Side-chain swaps in a nanobody against a Nocardia sigma-70 region 4 protein

The target is an RNA polymerase sigma-70 region 4 domain-containing protein from Nocardia.

Target sequence: MSIEAEDARRIFIEEYRFLREGWMSHESIARKFGISVATLQTRVMRYGCMVLTAAEQRASDHLDHLIERGEPFTADELSGVEDTVVFWLIGTALKRGRIRSSQAETGRKHRASVYTPVGGHR

Starting nanobody, numbered sequentially along the chain: QVQLVETGGGLVQPGGSLRLSCTASGFTFSSSNMYWVRQAPGKGLEWLSGIEGKSGITSYARSVKGRFTISRDNAKNTLYLQMNSLQPDDTAVYFCVKAPSADDYDPYKDYWGQGTQVTVSS

Predicted structure:
């Protein structure tokens, strides 16, 4: 990684963390940076720099409970937080091998992925 | 029906002072985290200062620390920003913002007022 790229990453993480600690939503931060929410989501995942509010921490704790319970679940079980946080929580659990994904039955065109805790439901 | 109405903006000479007020309704003000942002013409949003609802702990961006003071009056449902030593680069629209809360109807959204113009000019 070049020195310029390393500095750009550090500056982004510092600014992002500061704004999240000041409670700015991901939608508002994306507007501030002049990027899409999707681009912001991708950077936060890539850099591993998510900062959660208290409500979002409860969603993270709930995901841990779902994984320990061992039953399949969908992203709907993490409702009440913005999609950026849901993407990060599930994406991180997938990347760490805590869950795996599969497609829902398509008989009526369900659009939800189903997540199965690794080592739980066999 | 979160409503935030900023007042107190206007024209002031360099070195002058203004106090902005933000009258809040439609939520439990005394437990809500609140912050101020500004946007100069043709520039991005700048987070300025925040105050926690429960603890009253305040924080400031480096650009305004020592010159600006955030405060709240829970009896009047009003947030304040005292701005001292104003300079031309403080010219902007100033926004009062309610931070996301788990107790909100939409718990990941921040809510913005319409803004008040501050112009610092000789």
């Amino acid at each position: 990684m070049s020195i310029e790229a390393e500095d750009a990453r550090r500056i982004f993480i510092e600014e992002y963390r500061f704004l999240r600690e000041g409670w700015m939503s991901h939608e508002s931060i994306a507007r501030k940076f002049g990027i899409s929410v999707a681009t912001l989501q991708t950077r936060v995942m890539r850099y591993g720099c998510m900062v959660l509010t208290a409500a979002e921490q409860r969603a993270s704790d709930h995901l841990d409970h779902l994984i320990e319970r061992g039953e399949p679940f969908t992203a709907d079980e993490l409702s009440g937080v913005e999609d950026t946080v849901v993407f990060w929580l599930i994406g991180t659990a997938l990347k760490r091998g805590r869950i795996r994904s599969s497609q829902a039955e398509t008989g009526r065109k369900h659009r939800a992925s189903v997540y199965t805790p690794v080592g739980g439901h066999r | 029906q979160v409503q935030l109405v900023e007042t107190g903006g206007g024209l002031v000479q360099p070195g002058g002072s203004l106090r902005l007020s933000c009258t809040a309704s439609g939520f439990t003000f005394s437990s809500s985290n609140m912050y101020w942002v500004r946007q100069a013409p043709g520039k991005g949003l700048e987070w300025l200062s925040g105050i926690e609802g429960k603890s009253g702990i305040t924080s400031y961006a480096r650009s305004v620390k020592g010159r600006f003071t955030i405060s709240r009056d829970n009896a009047k449902n009003t947030l304040y920003l005292q701005m001292n030593s104003l300079q031309p680069d403080d010219t902007a629209v100033y926004f009062c913002v309610k931070a996301p809360s788990a107790d909100d109807y939409d718990p990941y959204k921040d809510y913005w007022g319409q803004g008040t113009q501050v112009t610092v000019s000789s």

All structures and binding effects described here come from computation, not measurement.

Step 1 swaps D110->Q in the binder's CDR3. Following this swap, the nanobody is predicted to bind far more weakly. D110 hydrogen-bonds to target S25 and S28, including the S25 backbone, whereas the variant cannot be placed reliably on the target. A short carboxylate probably suits these donors better than a longer, neutral amide.

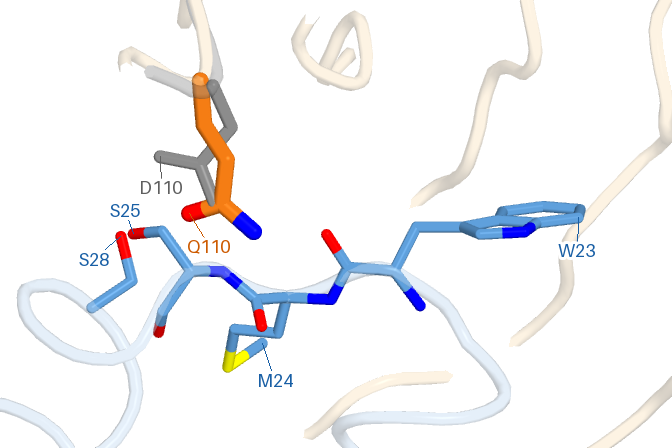
D110->Q overlaid on the earlier pose, with the old side chain gray, the new one orange and target W23, M24, S25 and S28 blue. Here and below, any dashes link polar atoms that lie close in one sampled model; the text counts only contacts that most of the models share.

Step 2 combines N33->D, P100->E, D104->S and D110->F. Given these swaps, the variant is expected to fall far short of the running best. Binder N33 rests on target W23, P100 grazes it and D104 has no steady partner; the new contacts are unresolved. Phenylalanine cannot replace the side-chain hydrogen bonds of D110, although any of the swaps could contribute.

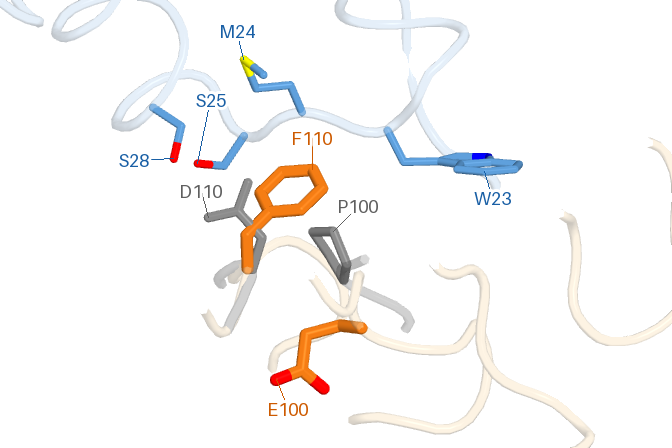
D110->F and P100->E overlaid on the earlier pose, near target W23, M24, S25 and S28.

In step 3, A99->L seems to diminish predicted affinity sharply. Binder A99, in CDR3, sits against target W23, and with leucine no dependable complex emerges. The space beside the indole may admit a methyl group but not a branched chain.

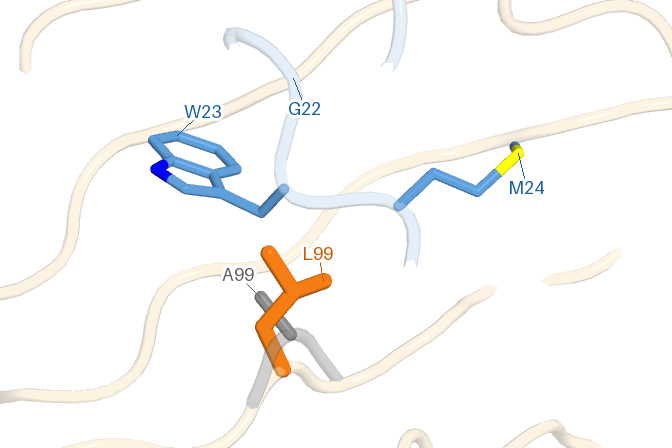
A99->L overlaid on the earlier pose, near target G22, W23 and M24.

Following N33->P in step 4, modelled binding is about as strong as before. Both residues lie against target W23 from CDR1, suggesting that this contact does not need the amide. The starting design remains the running best.

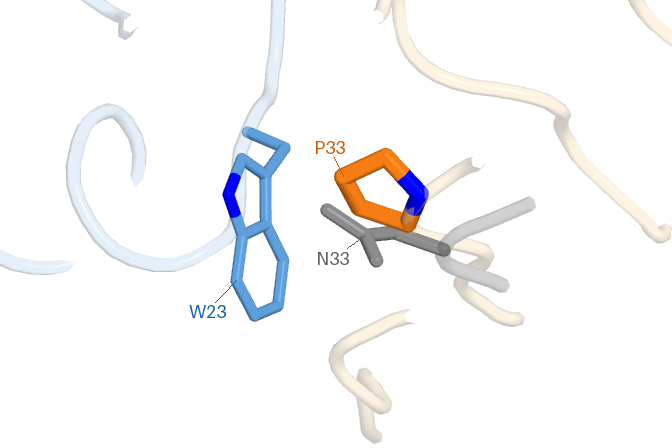
N33->P beside target W23.

Given I57->L, Y105->D and P107->H in step 5, the variant is expected to roughly equal the running best. Binder positions 57 and 105 make no steady contact before or after. H107 keeps the proline's contact with target G80 and adds a hydrogen bond to its backbone, but the set brings no net benefit and is not kept.

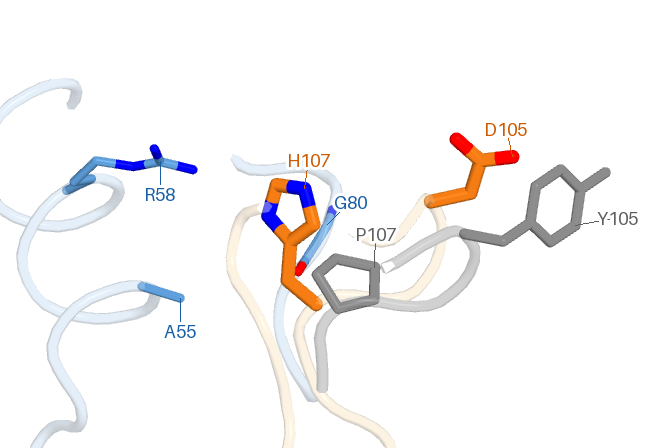
P107->H and Y105->D with target A55, R58 and G80.

In step 6, the combination of Y105->D, P107->H and Y108->R seems to enhance predicted affinity. Binder position 105 still has no steady partner, H107 reaches target V81 as well as G80, and R108 leans on target V81 where tyrosine covered V81 and E82. Comparison with step 5 points to the arginine, though position 57 also differs. Its charge may suit the nearby target E82 and D83, but no salt bridge appears in this model. All three swaps are carried forward.

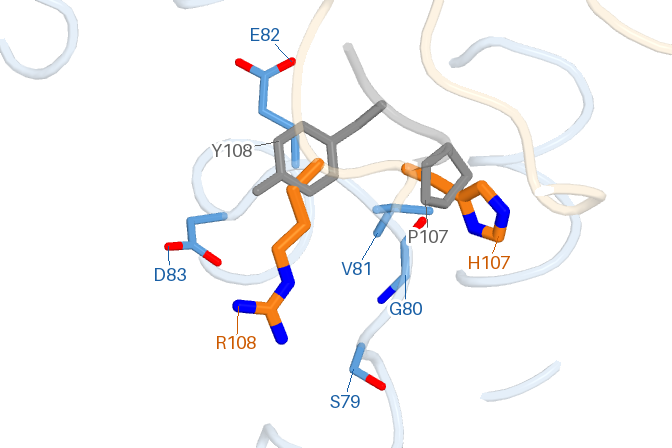
Y108->R and P107->H along target S79 to D83.

Step 7 introduces N33->I, R108->Y and D110->Y. Following these swaps, computed binding is much weaker. In the running best these positions meet target W23, V81 and the S25/S28 pair, respectively; the variant has no trustworthy placement. Another aromatic ring at the serine site is a plausible cause, but it is not tested alone.

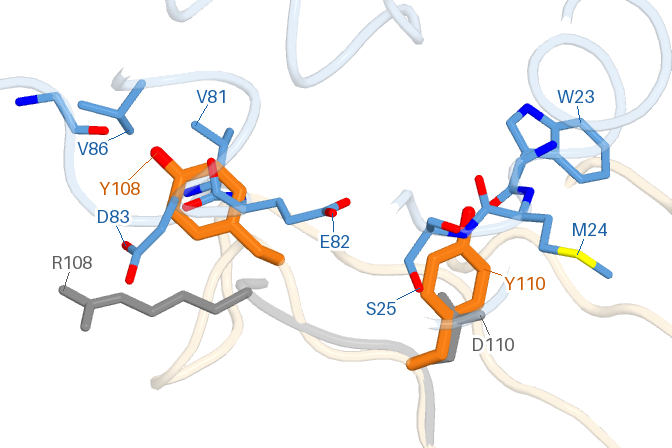
D110->Y and R108->Y overlaid on the earlier pose, with target residues including S25, V81 and D83.

Given Y35->R, G50->R, P100->L and D110->P in step 8, the variant is expected to trail the running best by a wide margin. Beforehand, binder Y35 lies on target W23 and M24, G50 skims W23 and P100 has no steady contact; afterward, the binding geometry is uncertain. Two arginines may crowd this nonpolar patch, and proline removes the carboxylate that binder D110 offers the target serines.

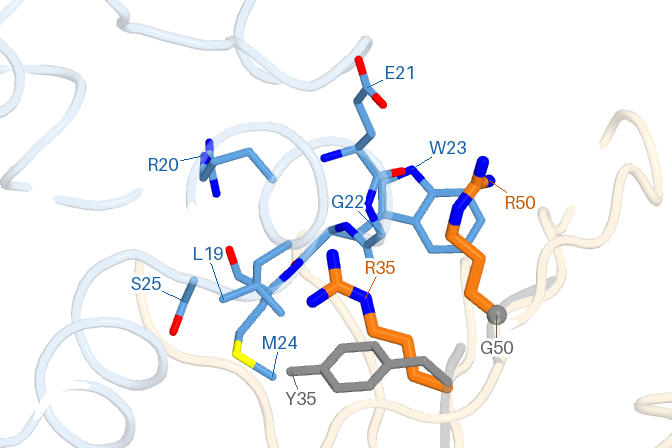
Y35->R and G50->R overlaid on the earlier pose, along target L19 to S25.

In step 9, A102->G appears to raise predicted affinity. The alanine only brushes target A55 and R58, whereas glycine forms a main-chain hydrogen bond with target G80. Binder R108 also gains a salt bridge to target D83. Losing the methyl group probably lets CDR3 settle against this target loop, since glycine allows backbone angles that other residues resist. The swap joins the running best.

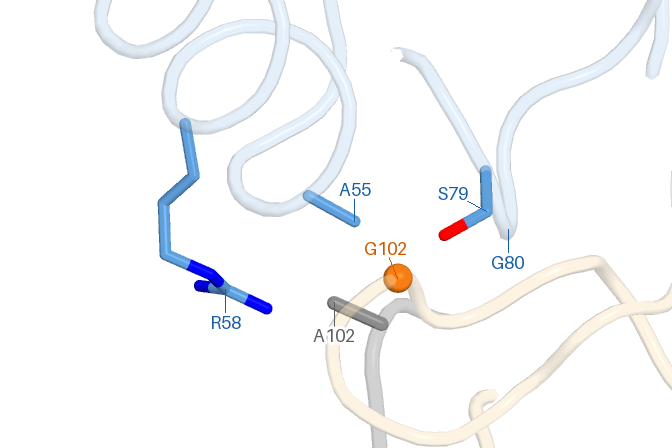
A102->G with target A55, R58, S79 and G80.

Following G102->K in step 10, the nanobody is predicted to bind far more weakly. The backbone bond to target G80 disappears, and lysine makes only glancing contact with target A55 and the like-charged R58. A new contact between binder R108 and target E82 does not compensate. As with alanine, a side chain here seems to hinder backbone pairing.

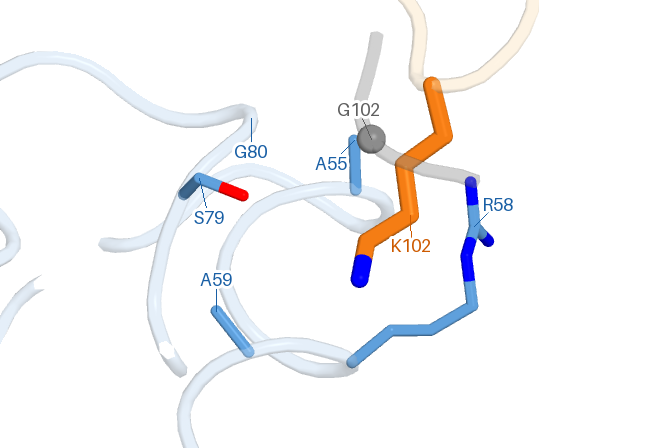
G102->K with target A55, R58, A59, S79 and G80.

Given H107->P in step 11, the variant is expected to fall far below the running best. Histidine lightly touches target G80 and V81, proline holds no steady contact, and binder Y35 loses its packing against target W23. Such light contacts hardly explain so large an effect, especially after the neutral result of step 5. Proline may restrict the shape that CDR3 now adopts.

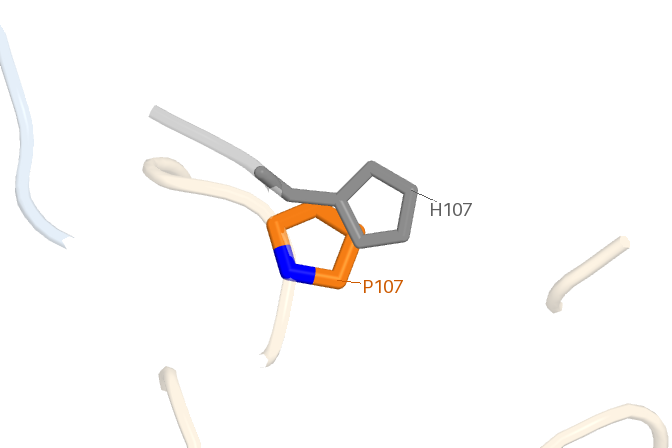
H107->P, with no target residue near enough to be drawn.

In step 12, the set I51->W, P100->T, G102->N and D103->W seems to reduce computed affinity greatly. Binder I51 grazes target W23 and P100 grazes target G80 to E82, while G102 bonds to target G80 and D103 forms a salt bridge with target R58. The variant yields no reliable complex. Losing the glycine is one likely factor, and the two bulky tryptophans may add to it.

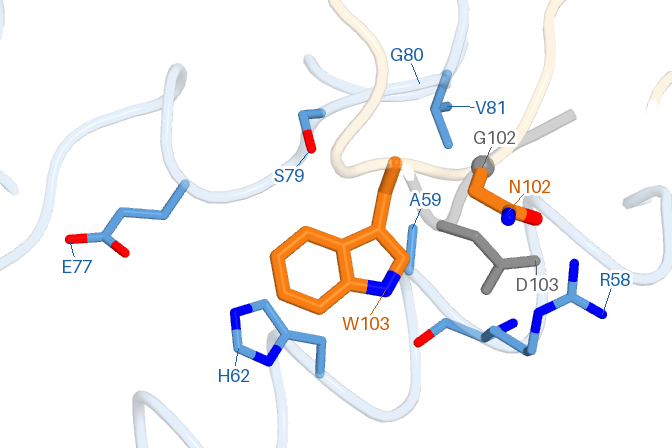
D103->W and G102->N overlaid on the earlier pose, with target residues including R58, S79 and G80.

Step 13 makes N33->L, G102->T, D103->Y and R108->Y. Following these swaps, predicted binding is much weaker. The replaced residues supply packing on target W23, the backbone bond to target G80 and salt bridges to target R58 and D83. Their successors cannot be positioned with confidence, but uncharged tyrosines could form neither bridge, and threonine lacks glycine's flexibility.

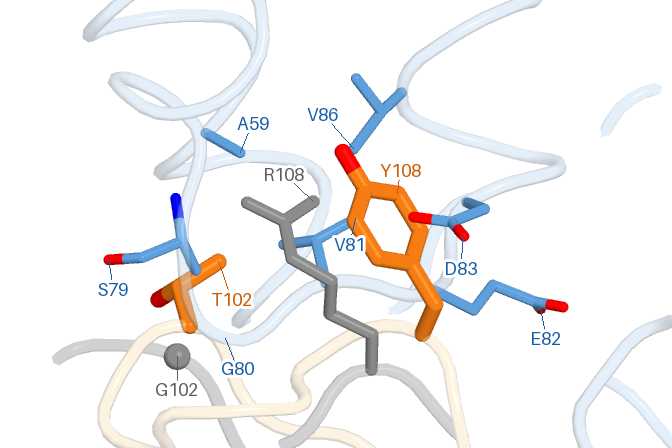
R108->Y and G102->T overlaid on the earlier pose, with target residues including G80, V81 and D83.

Given F29->I, I57->L and R108->Y in step 14, the variant is expected to bind far less well than the running best. Binder position 29 still lacks a steady contact, and 57 still skims target W23. Y108 spreads over target V81, E82 and D83 without the salt bridge. Elsewhere, binder Y35 gains a hydrogen bond to target S28 while D110 loses its bond to the target S25 backbone. Aromatic packing appears a poor substitute for charge pairing, although that swap is not isolated.

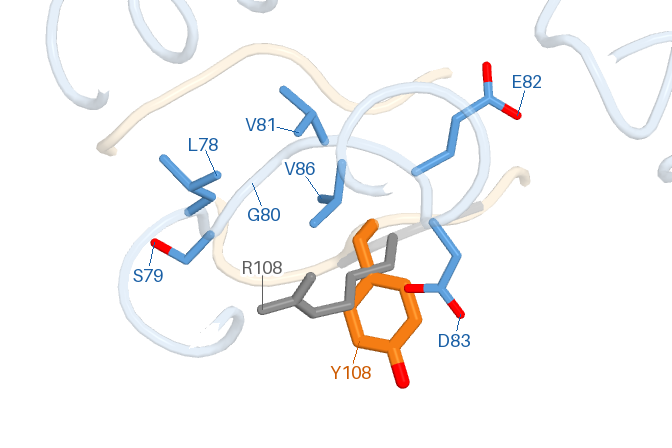
R108->Y with target L78 to D83 and V86.

In step 15, E52->F, G102->S and D103->T together seem to lower predicted affinity steeply. The original residues engage target W23, G80 and R58, respectively, and the variant finds no well-defined pose. Even a small serine may disturb the backbone at binder position 102, but its effect cannot be separated from the others.

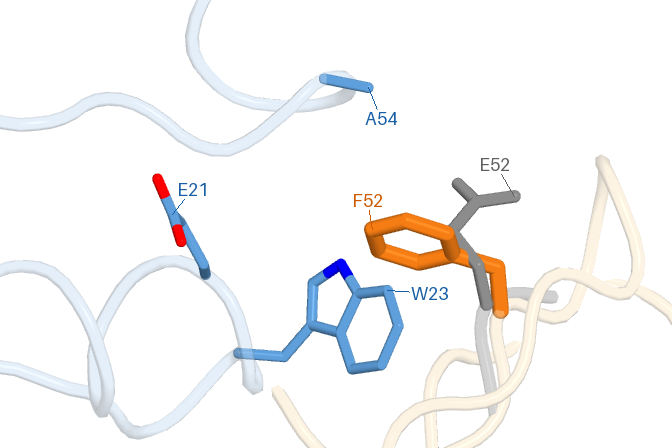
E52->F overlaid on the earlier pose, near target E21, W23 and A54.

Following N33->D, D105->G and R108->Y in step 16, modelled binding is far weaker. Binder position 33 stays against target W23. D105, which in the running best shares a main-chain hydrogen bond with target G80, gives way to a glycine with no steady contact. Y108 rests on target G80 and V81 in place of the bridge to D83. Both losses plausibly loosen the hold on the same target loop.

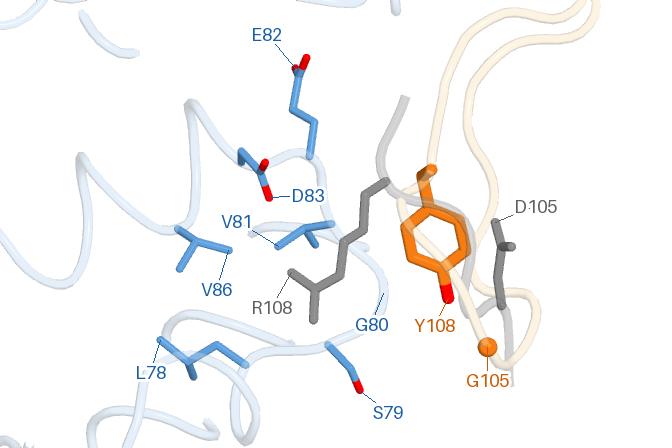
R108->Y and D105->G with target L78 to D83 and V86.

Given Y35->F, K54->R, I57->L and D103->G in step 17, the variant is expected to surpass the running best. Binder F35 keeps the contact with target M24 but not W23, while L57 packs against W23, which isoleucine only grazed. R54, like the lysine before it, lies against target R58 despite their shared charge. G103 gives up the salt bridge to R58 and just reaches target S79.

Binder D110 also shifts, losing its packing on target S25 and its bond to that backbone, and gaining a backbone hydrogen bond to the like-charged target E27. These mixed changes do not clearly explain the gain; a better nonpolar fit or a more flexible CDR3 could contribute. All four swaps are kept.

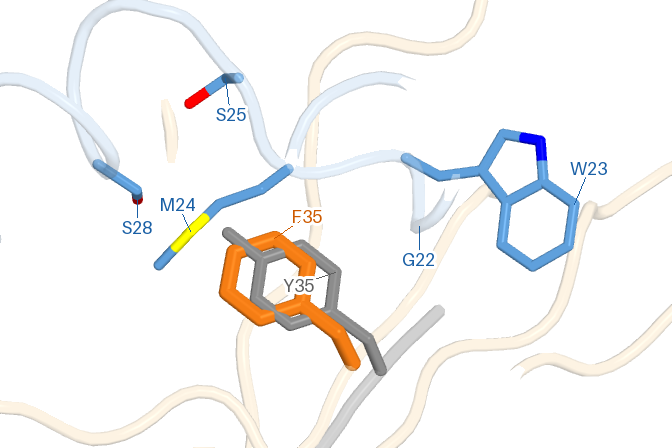
Y35->F with target G22 to S25 and S28.

In step 18, N33->M seems to diminish predicted affinity severely. Binder N33 rests on target W23, and the methionine variant has no dependable placement. Since proline is tolerated here in the starting design, the difficulty may be side-chain length rather than lost polarity. The swap is dropped.

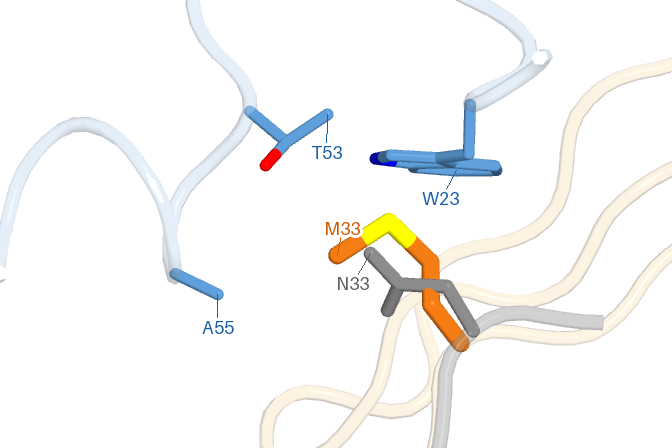
N33->M overlaid on the earlier pose, near target W23, T53 and A55.

The best design overall is that of step 17, carrying Y35->F, K54->R, I57->L, A102->G, D103->G, Y105->D, P107->H and Y108->R. It is predicted to bind far better than the start, with moderate confidence in the modelled interface.

Final sequence: QVQLVETGGGLVQPGGSLRLSCTASGFTFSSSNMFWVRQAPGKGLEWLSGIEGRSGLTSYARSVKGRFTISRDNAKNTLYLQMNSLQPDDTAVYFCVKAPSGGDDDHRKDYWGQGTQVTVSS

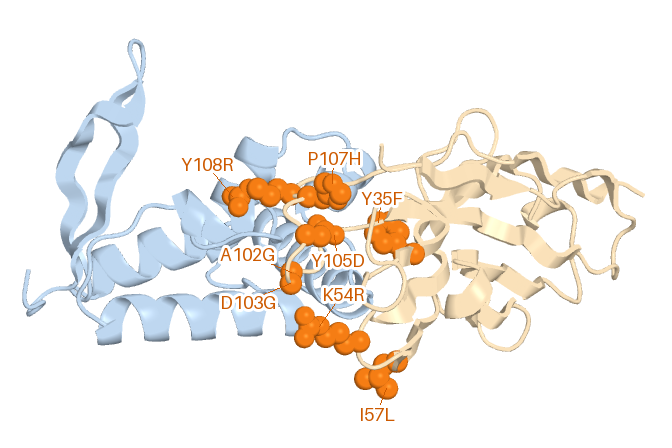
The final complex, with the target pale blue, the binder pale orange and side chains that differ from the start as orange spheres.

The predictions favor a binder that engages three parts of this target. Around target W23 and M24, they favor close packing from binder N33, F35, E52, L57 and S59, with framework W47 covering target F18, L19, G22 and M24. At target S25 and S28, they favor the short hydrogen-bond acceptor D110, while binder L45 and W112 rest nearby on the target's R31 and K32 patch. Along target L78 to D83, they favor glycine at binder position 102, whose backbone pairs with target G80 alongside that of binder S101. Here they also prefer histidine over proline at 107 and a positively charged R108 facing target D83, with binder P100 lying on target V81 and E82.

The predictions disfavor longer side chains at binder positions 33 and 99, a side chain at 102 and replacement of D110. Returning to tyrosine at 108 also looks unfavorable, though it is only tried alongside other swaps. The salt bridge from binder D103 to target R58 appears dispensable, at least in the combination that is kept.